Side-chain swaps in a minibinder against a LytR/AlgR family response regulator

The target was a LytR/AlgR family response regulator transcription factor from Eubacteriales.

Target sequence: MKIAVCEDKAKEIDFLNIKIKKWAKEKNIDISIDNFTTAELFLFEWSDYDKYDIIFLDIKLSKMSGIELSNIIREKNNKVDIVFVTGFFKYALHGYRVGALQYLIKPIESSDLYFCLDKSLNRITNEFKESILILETTKKLLN

Starting minibinder sequence: NSFNEANLSPEQRAEIARLLAQLASAARKATKFQDEGKEDSPEYQALAKRFRKLDKELFEVKN

Folding the sequences together gives this model.
Amino acid sequence: MKIAVCEDKAKEIDFLNIKIKKWAKEKNIDISIDNFTTAELFLFEWSDYDKYDIIFLDIKLSKMSGIELSNIIREKNNKVDIVFVTGFFKYALHGYRVGALQYLIKPIESSDLYFCLDKSLNRITNEFKESILILETTKKLLN
Amino acid sequence: NSFNEANLSPEQRAEIARLLAQLASAARKATKFQDEGKEDSPEYQALAKRFRKLDKELFEVKN
Repeated sequence: MKIAVCEDKAKEIDFLNIKIKKWAKEKNIDISIDNFTTAELFLFEWSDYDKYDIIFLDIKLSKMSGIELSNIIREKNNKVDIVFVTGFFKYALHGYRVGALQYLIKPIESSDLYFCLDKSLNRITNEFKESILILETTKKLLN
Repeated sequence: NSFNEANLSPEQRAEIARLLAQLASAARKATKFQDEGKEDSPEYQALAKRFRKLDKELFEVKN
């Protein structure tokens, strides 16, 4: 499971990483977390548009906002789970318009974060099961 | 389109519209408390809790 975090405050990055790693250990799954302090750094590394399963975005980033970044992400990938993590209520409707999974208000509650992660894991698991079914069906047709 | 609106019933679309209106109202009121530096008030905490509940309800209707 590939996870991105776009947040400019080191304490917030560390807090999210600790909670996500704890969730992954409880689920007994392998994860990787890439952390980006700016939207521009994210976009520089995002050359494979299917790279991430879920992206956590703060709205207040230095140059490009998390809102602007979410629009760019949706131009290339309309299936990746986007979760806004922010102290600001006023951008909530935009978050829903870009098809965000959730809009989490700081301080972040563990239960809401785990709910987002569980949903994304279930989506990935279902896509894997569908792919296996297609392969088994193809084998039967060829034999 | 950035989400699967074609798979939603008219009842689900109406519920989504109702939830979005309630989320907008809660967010607008909570924003006023944030602008006034009153995030410690019981009223703000109630609005934040209601927003979190509505956000989760919206997620459940859409999925």

All structures and binding effects described here were computed, not measured in experiments.

The first candidate carried T31V+D55P. Binder Thr31 had rested against target Lys90, while binder Asp55 had hydrogen-bonded to target Tyr96, Gln102 and the Tyr103 backbone. The candidate scored far below the starting design, which remained the reference. No reliable complex was predicted. Proline cannot reproduce those bonds and probably distorted the binder's second helix, although neither swap was tested alone.

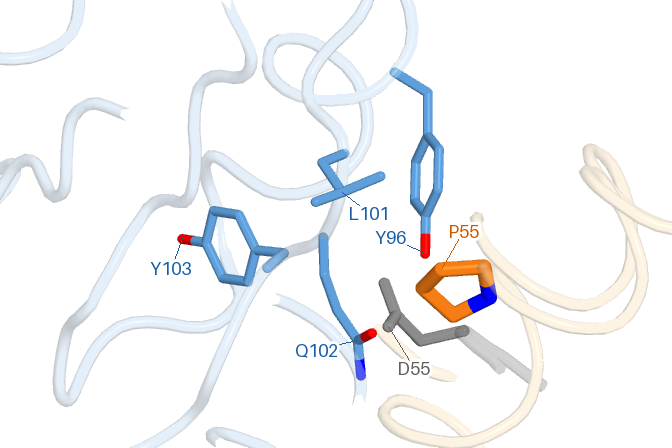
D55P is shown with the old side chain in gray, the new one in orange, and target Tyr96, Leu101, Gln102 and Tyr103 in blue. Throughout, dashed lines are the polar contacts of just the one model drawn; a bond that most other predictions lack is treated as absent in the text.

In N1I+L20W+F51V, binder Asn1 had lacked a steady partner, Leu20 had touched target Tyr96, and binder Phe51 had nestled among target Phe89, Ala92, Tyr103 and Ile105. Predicted affinity was far lower. The binder could not be placed with confidence, perhaps because valine underfilled the hydrophobic patch or tryptophan crowded its surroundings.

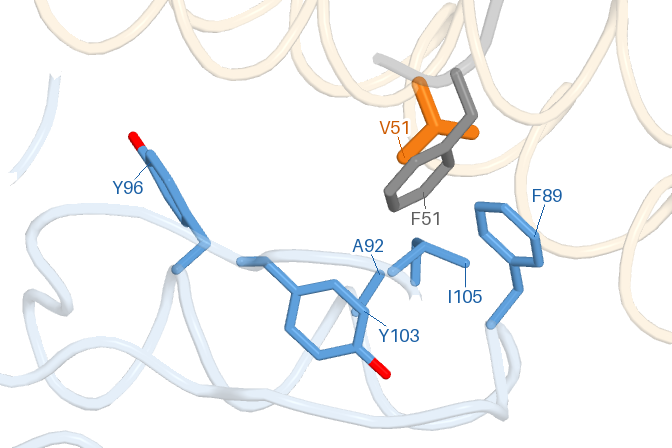
F51V is shown with target Phe89, Ala92, Tyr103 and Ile105.

F3P+L58R replaced the binder's loop residue Phe3, which had grazed target Gly99, and its second-helix Leu58, which had leaned on target Tyr96. The modelled interface improved, and this candidate became the reference. Pro3 had no steady contact, whereas Arg58 stayed against target Tyr96 and hydrogen-bonded to the backbone of target Ala100 and Leu101. The backbone of binder Asp55 also gained a bond to target Gln102. Arginine plausibly suited the site by combining a nonpolar stem with a hydrogen-donating tip, though proline may have contributed.

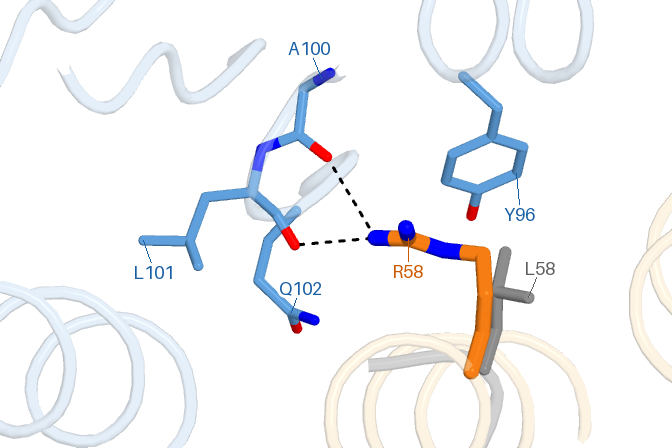
L58R is shown with target Tyr96, Ala100 and Leu101.

R52Q altered a second-helix arginine that, in the new reference, formed a salt bridge with target Asp112. The swap was expected to hurt binding. Gln52 still touched that aspartate and bonded to the backbone of target Tyr103 and Ile105, but binder Asp55 lost its backbone bond to target Gln102. Neutral hydrogen bonds apparently did not make up for the charge pair.

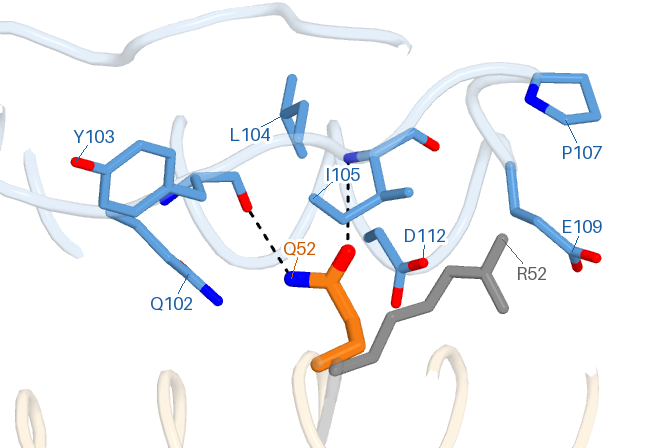
R52Q is shown with target Tyr103, Ile105 and Asp112.

R52I exchanged the same partner of target Asp112 for a hydrophobic residue. It scored below the reference. Ile52 lay against target Ile105 and binder Ala48 met target Phe89, but the salt bridge disappeared, as did binder Asp55's backbone bond and binder Ala24's contact with target Leu93. Both replacements pointed to a preference for positive charge here.

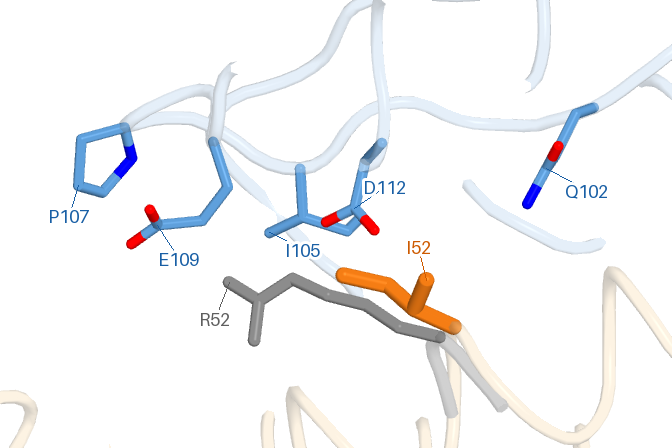
R52I is shown with target Ile105 and Asp112.

Next came L20Y+K56R+R58S. Binder Leu20 and Arg58 had both touched target Tyr96, with the arginine also bonding to the target backbone, while binder Lys56 had paired with target Asp112 and lain against Phe115. The modelled interface deteriorated sharply. Tyr20 and Arg56 kept those partners, and Arg56 added a bond to the backbone of target Ser111. Ser58, however, only brushed target Tyr96 and made no backbone bonds, so its short reach was a likely, though unisolated, cause.

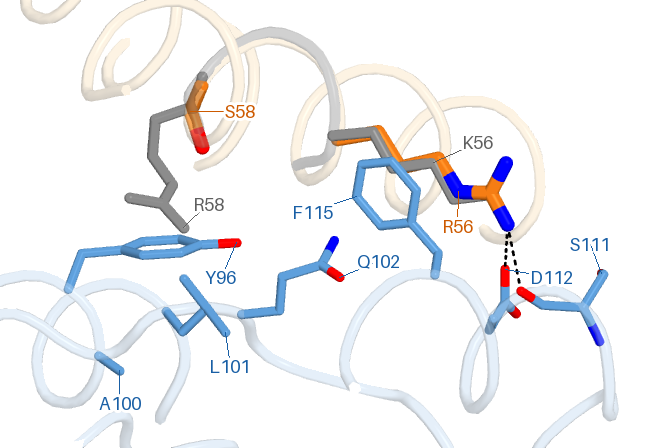
K56R and R58S are shown with target Tyr96, Ala100, Leu101, Ser111, Asp112 and Phe115.

S2P changed a serine in the binder's N-terminal loop that had no lasting target contact. Predicted affinity was essentially unchanged, and the reference was retained. Pro2 likewise found no partner, which probably explained the tolerance, although binder Ala48 came against target Phe89.

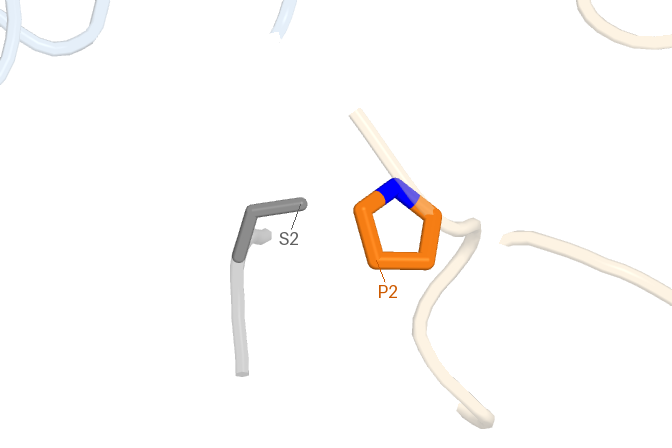
S2P is shown with the old binder laid onto the new pose and no target residue near enough to draw.

A27V+F51D altered binder Ala27 and Phe51, which had met target Phe89 from different helices. The pair was predicted to diminish binding greatly. No dependable pose emerged. Placing a carboxylate in a hydrophobic patch was probably costly, and valine may have added crowding.

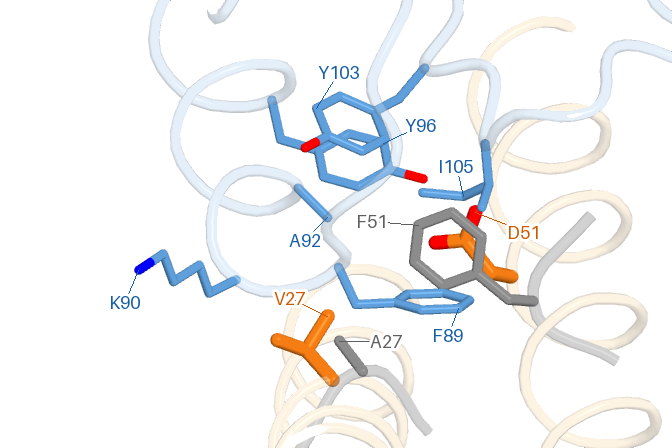
F51D and A27V are shown with target Phe89, Ala92, Tyr103 and Ile105.

A24V+A30I enlarged first-helix alanines that had touched target Leu93 and Phe89, respectively. This candidate scored far below the reference, and its position on the target was uncertain. Both new residues were β-branched, a shape that helices accommodate less readily than alanine, but either could have been responsible.

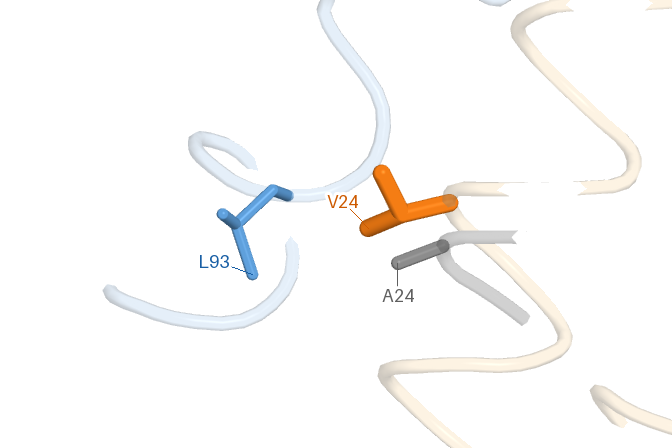
A24V is shown with target Leu93.

L23Y+R58Y put tyrosines at binder Leu23 and Arg58, both neighbours of target Tyr96. Predicted affinity was lower. Tyr23 contacted target Ala92 instead, and Tyr58 kept the packing without arginine's backbone bonds. Binder Asp55 also parted from target Tyr96, and binder Ala27 from target Phe89, suggesting that the rings disturbed the surrounding fit.

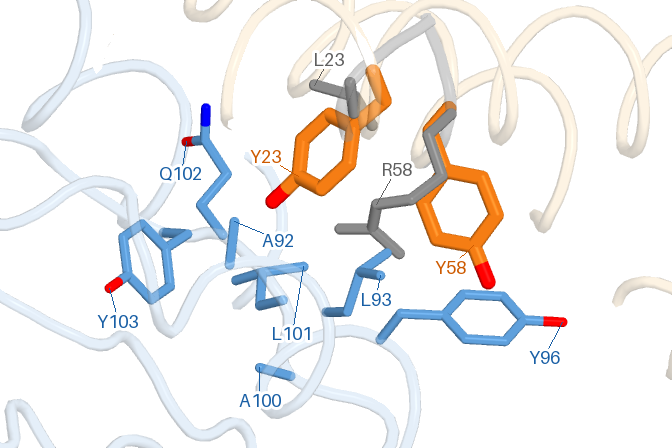
R58Y and L23Y are shown with target Ala92, Tyr96, Ala100 and Leu101.

A30L, on its own, enlarged a first-helix alanine facing target Phe89. The modelled interface deteriorated. Leu30 still met that ring, but binder Phe51 lost contact with target Ile105. The site seemed to favor a small side chain, consistent with the earlier candidate containing A30I.

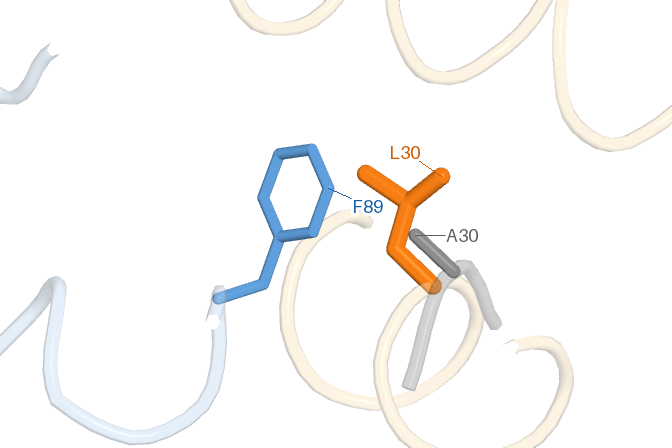
A30L is shown with target Phe89.

R58Y alone removed the arginine that had lain along target Tyr96 and bonded to the backbone of Ala100 and Leu101. It was predicted to diminish binding. Tyr58 preserved the packing, but those bonds vanished, along with binder Asp55's backbone bond to target Gln102. This supported the inference that arginine's polar tip mattered.

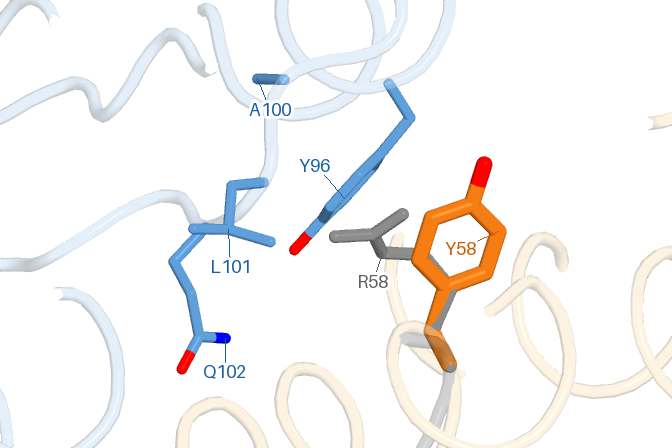
R58Y is shown with target Tyr96, Ala100, Leu101 and Gln102.

In N1G+S2P+F59Y, binder Asn1 and Ser2 had been without steady partners, while second-helix Phe59 had rested on target Leu101, Phe115 and Lys119. The candidate scored above the reference and replaced it. Gly1 and Pro2 stayed unengaged, and Tyr59 kept the same neighbours. The contacts therefore did not explain the gain, and no single swap could be credited.

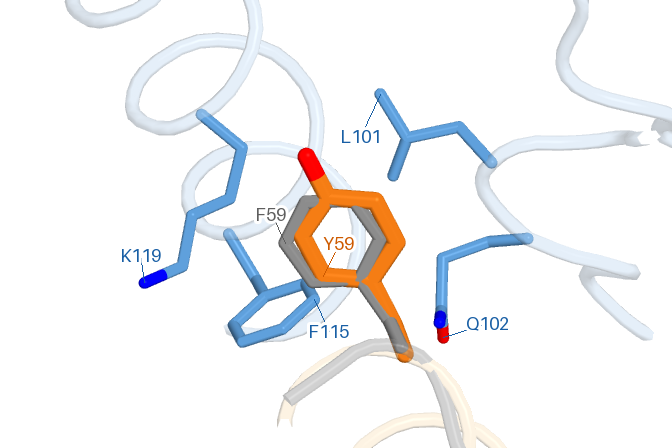
F59Y is shown with target Leu101, Phe115 and Lys119.

Y44I+K56W changed the second helix, where binder Tyr44 had touched target Phe89 and binder Lys56 had engaged target Asp112 and Phe115. The combination was expected to hurt binding severely. The prediction gave no trustworthy arrangement of the chains. Tryptophan cannot form a salt bridge, and isoleucine lacks tyrosine's ring, so either loss may have mattered.

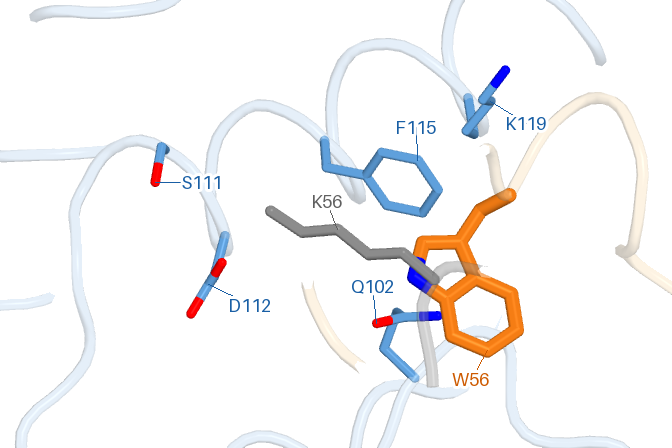
K56W is shown laid onto the earlier design's pose, with target Asp112, Phe115 and Lys119.

A24L lengthened the first-helix alanine beside target Leu93. Predicted affinity was higher, and the swap was carried into the reference. Leu24 reached target Ala92 as well as Leu93. Binder Pro3 and Ala48 gained contacts with target Gly99 and Phe89, respectively, while binder Phe51 left target Ile105. Leucine probably filled spare hydrophobic space, with more reach and better helix compatibility than the valine tried earlier.

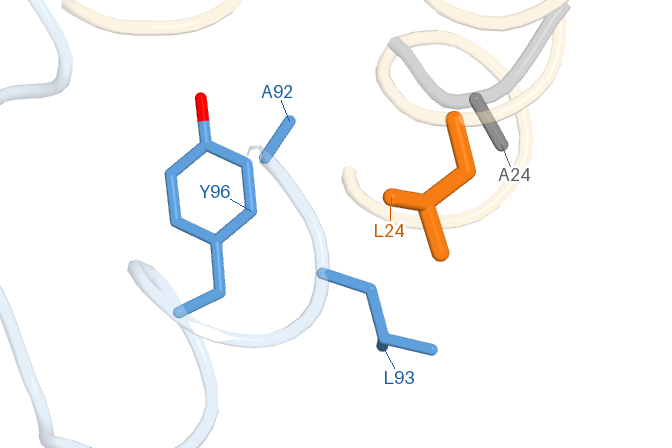
A24L is shown with target Ala92, Leu93 and Tyr96.

F51Q put an amide in place of the binder ring seated among target Phe89, Ala92 and Tyr103. The modelled interface deteriorated markedly. Gln51 still touched target Phe89 and hydrogen-bonded to target Tyr96 and the Tyr103 backbone. However, binder Asp55 lost its own bond to target Tyr96, and binder Pro3 and Leu24 separated from target Gly99 and Ala92. Polar bonds appeared to be a poor substitute for aromatic bulk here.

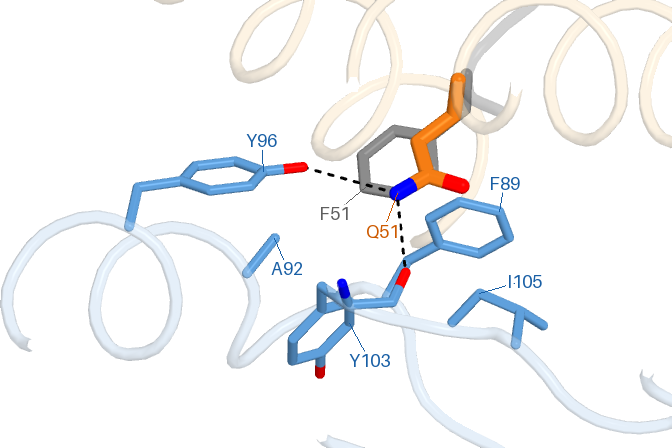
F51Q is shown with target Phe89, Ala92, Tyr96 and Tyr103.

P2T+K56L replaced binder Pro2, which had skimmed target Gly99, and binder Lys56, the partner of target Asp112 and Phe115. The candidate scored below the reference. Thr2 had no steady contact, and Leu56 retained only target Phe115. Binder Phe51 regained target Ile105, but binder Pro3 left target Gly99 and binder Arg58 lost its bond to target Ala100. The missing salt bridge was a plausible cause, although the swaps were not separated.

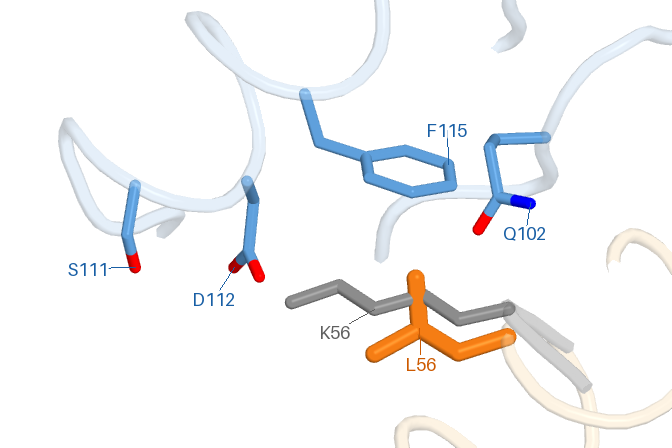
K56L is shown with target Asp112 and Phe115.

The best design overall was the candidate that introduced A24L. It carried N1G+S2P+F3P+A24L+L58R+F59Y, scored far above the starting design and had a confidently predicted interface.

Final sequence: GPPNEANLSPEQRAEIARLLAQLLSAARKATKFQDEGKEDSPEYQALAKRFRKLDKERYEVKN

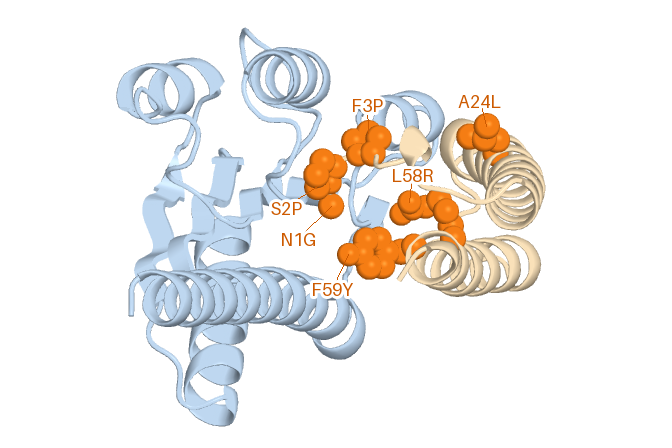
The final complex is shown with the target in pale blue, the binder in pale orange and the side chains that differ from the start as orange spheres.

Taken together, the predictions favored a binder that covered target Phe89, Ala92, Leu93 and Tyr96 with well-fitted hydrophobic side chains: phenylalanine at binder position 51, leucine at 24 and a small alanine at 30. Beside this patch they favored arginine at 58 to reach the backbone of target Ala100 and Leu101, and positive charge near target Asp112 at binder position 52 and, less certainly, 56. Binder Leu20, Leu23, Ala27, Tyr44, the hydrogen-bonding Asp55 and an aromatic ring at 59 also lined the modelled interface, but none was varied alone. The predictions disfavored polar replacements at 51, extra bulk at 30, neutral residues at 52 or 58, and probably proline at 55.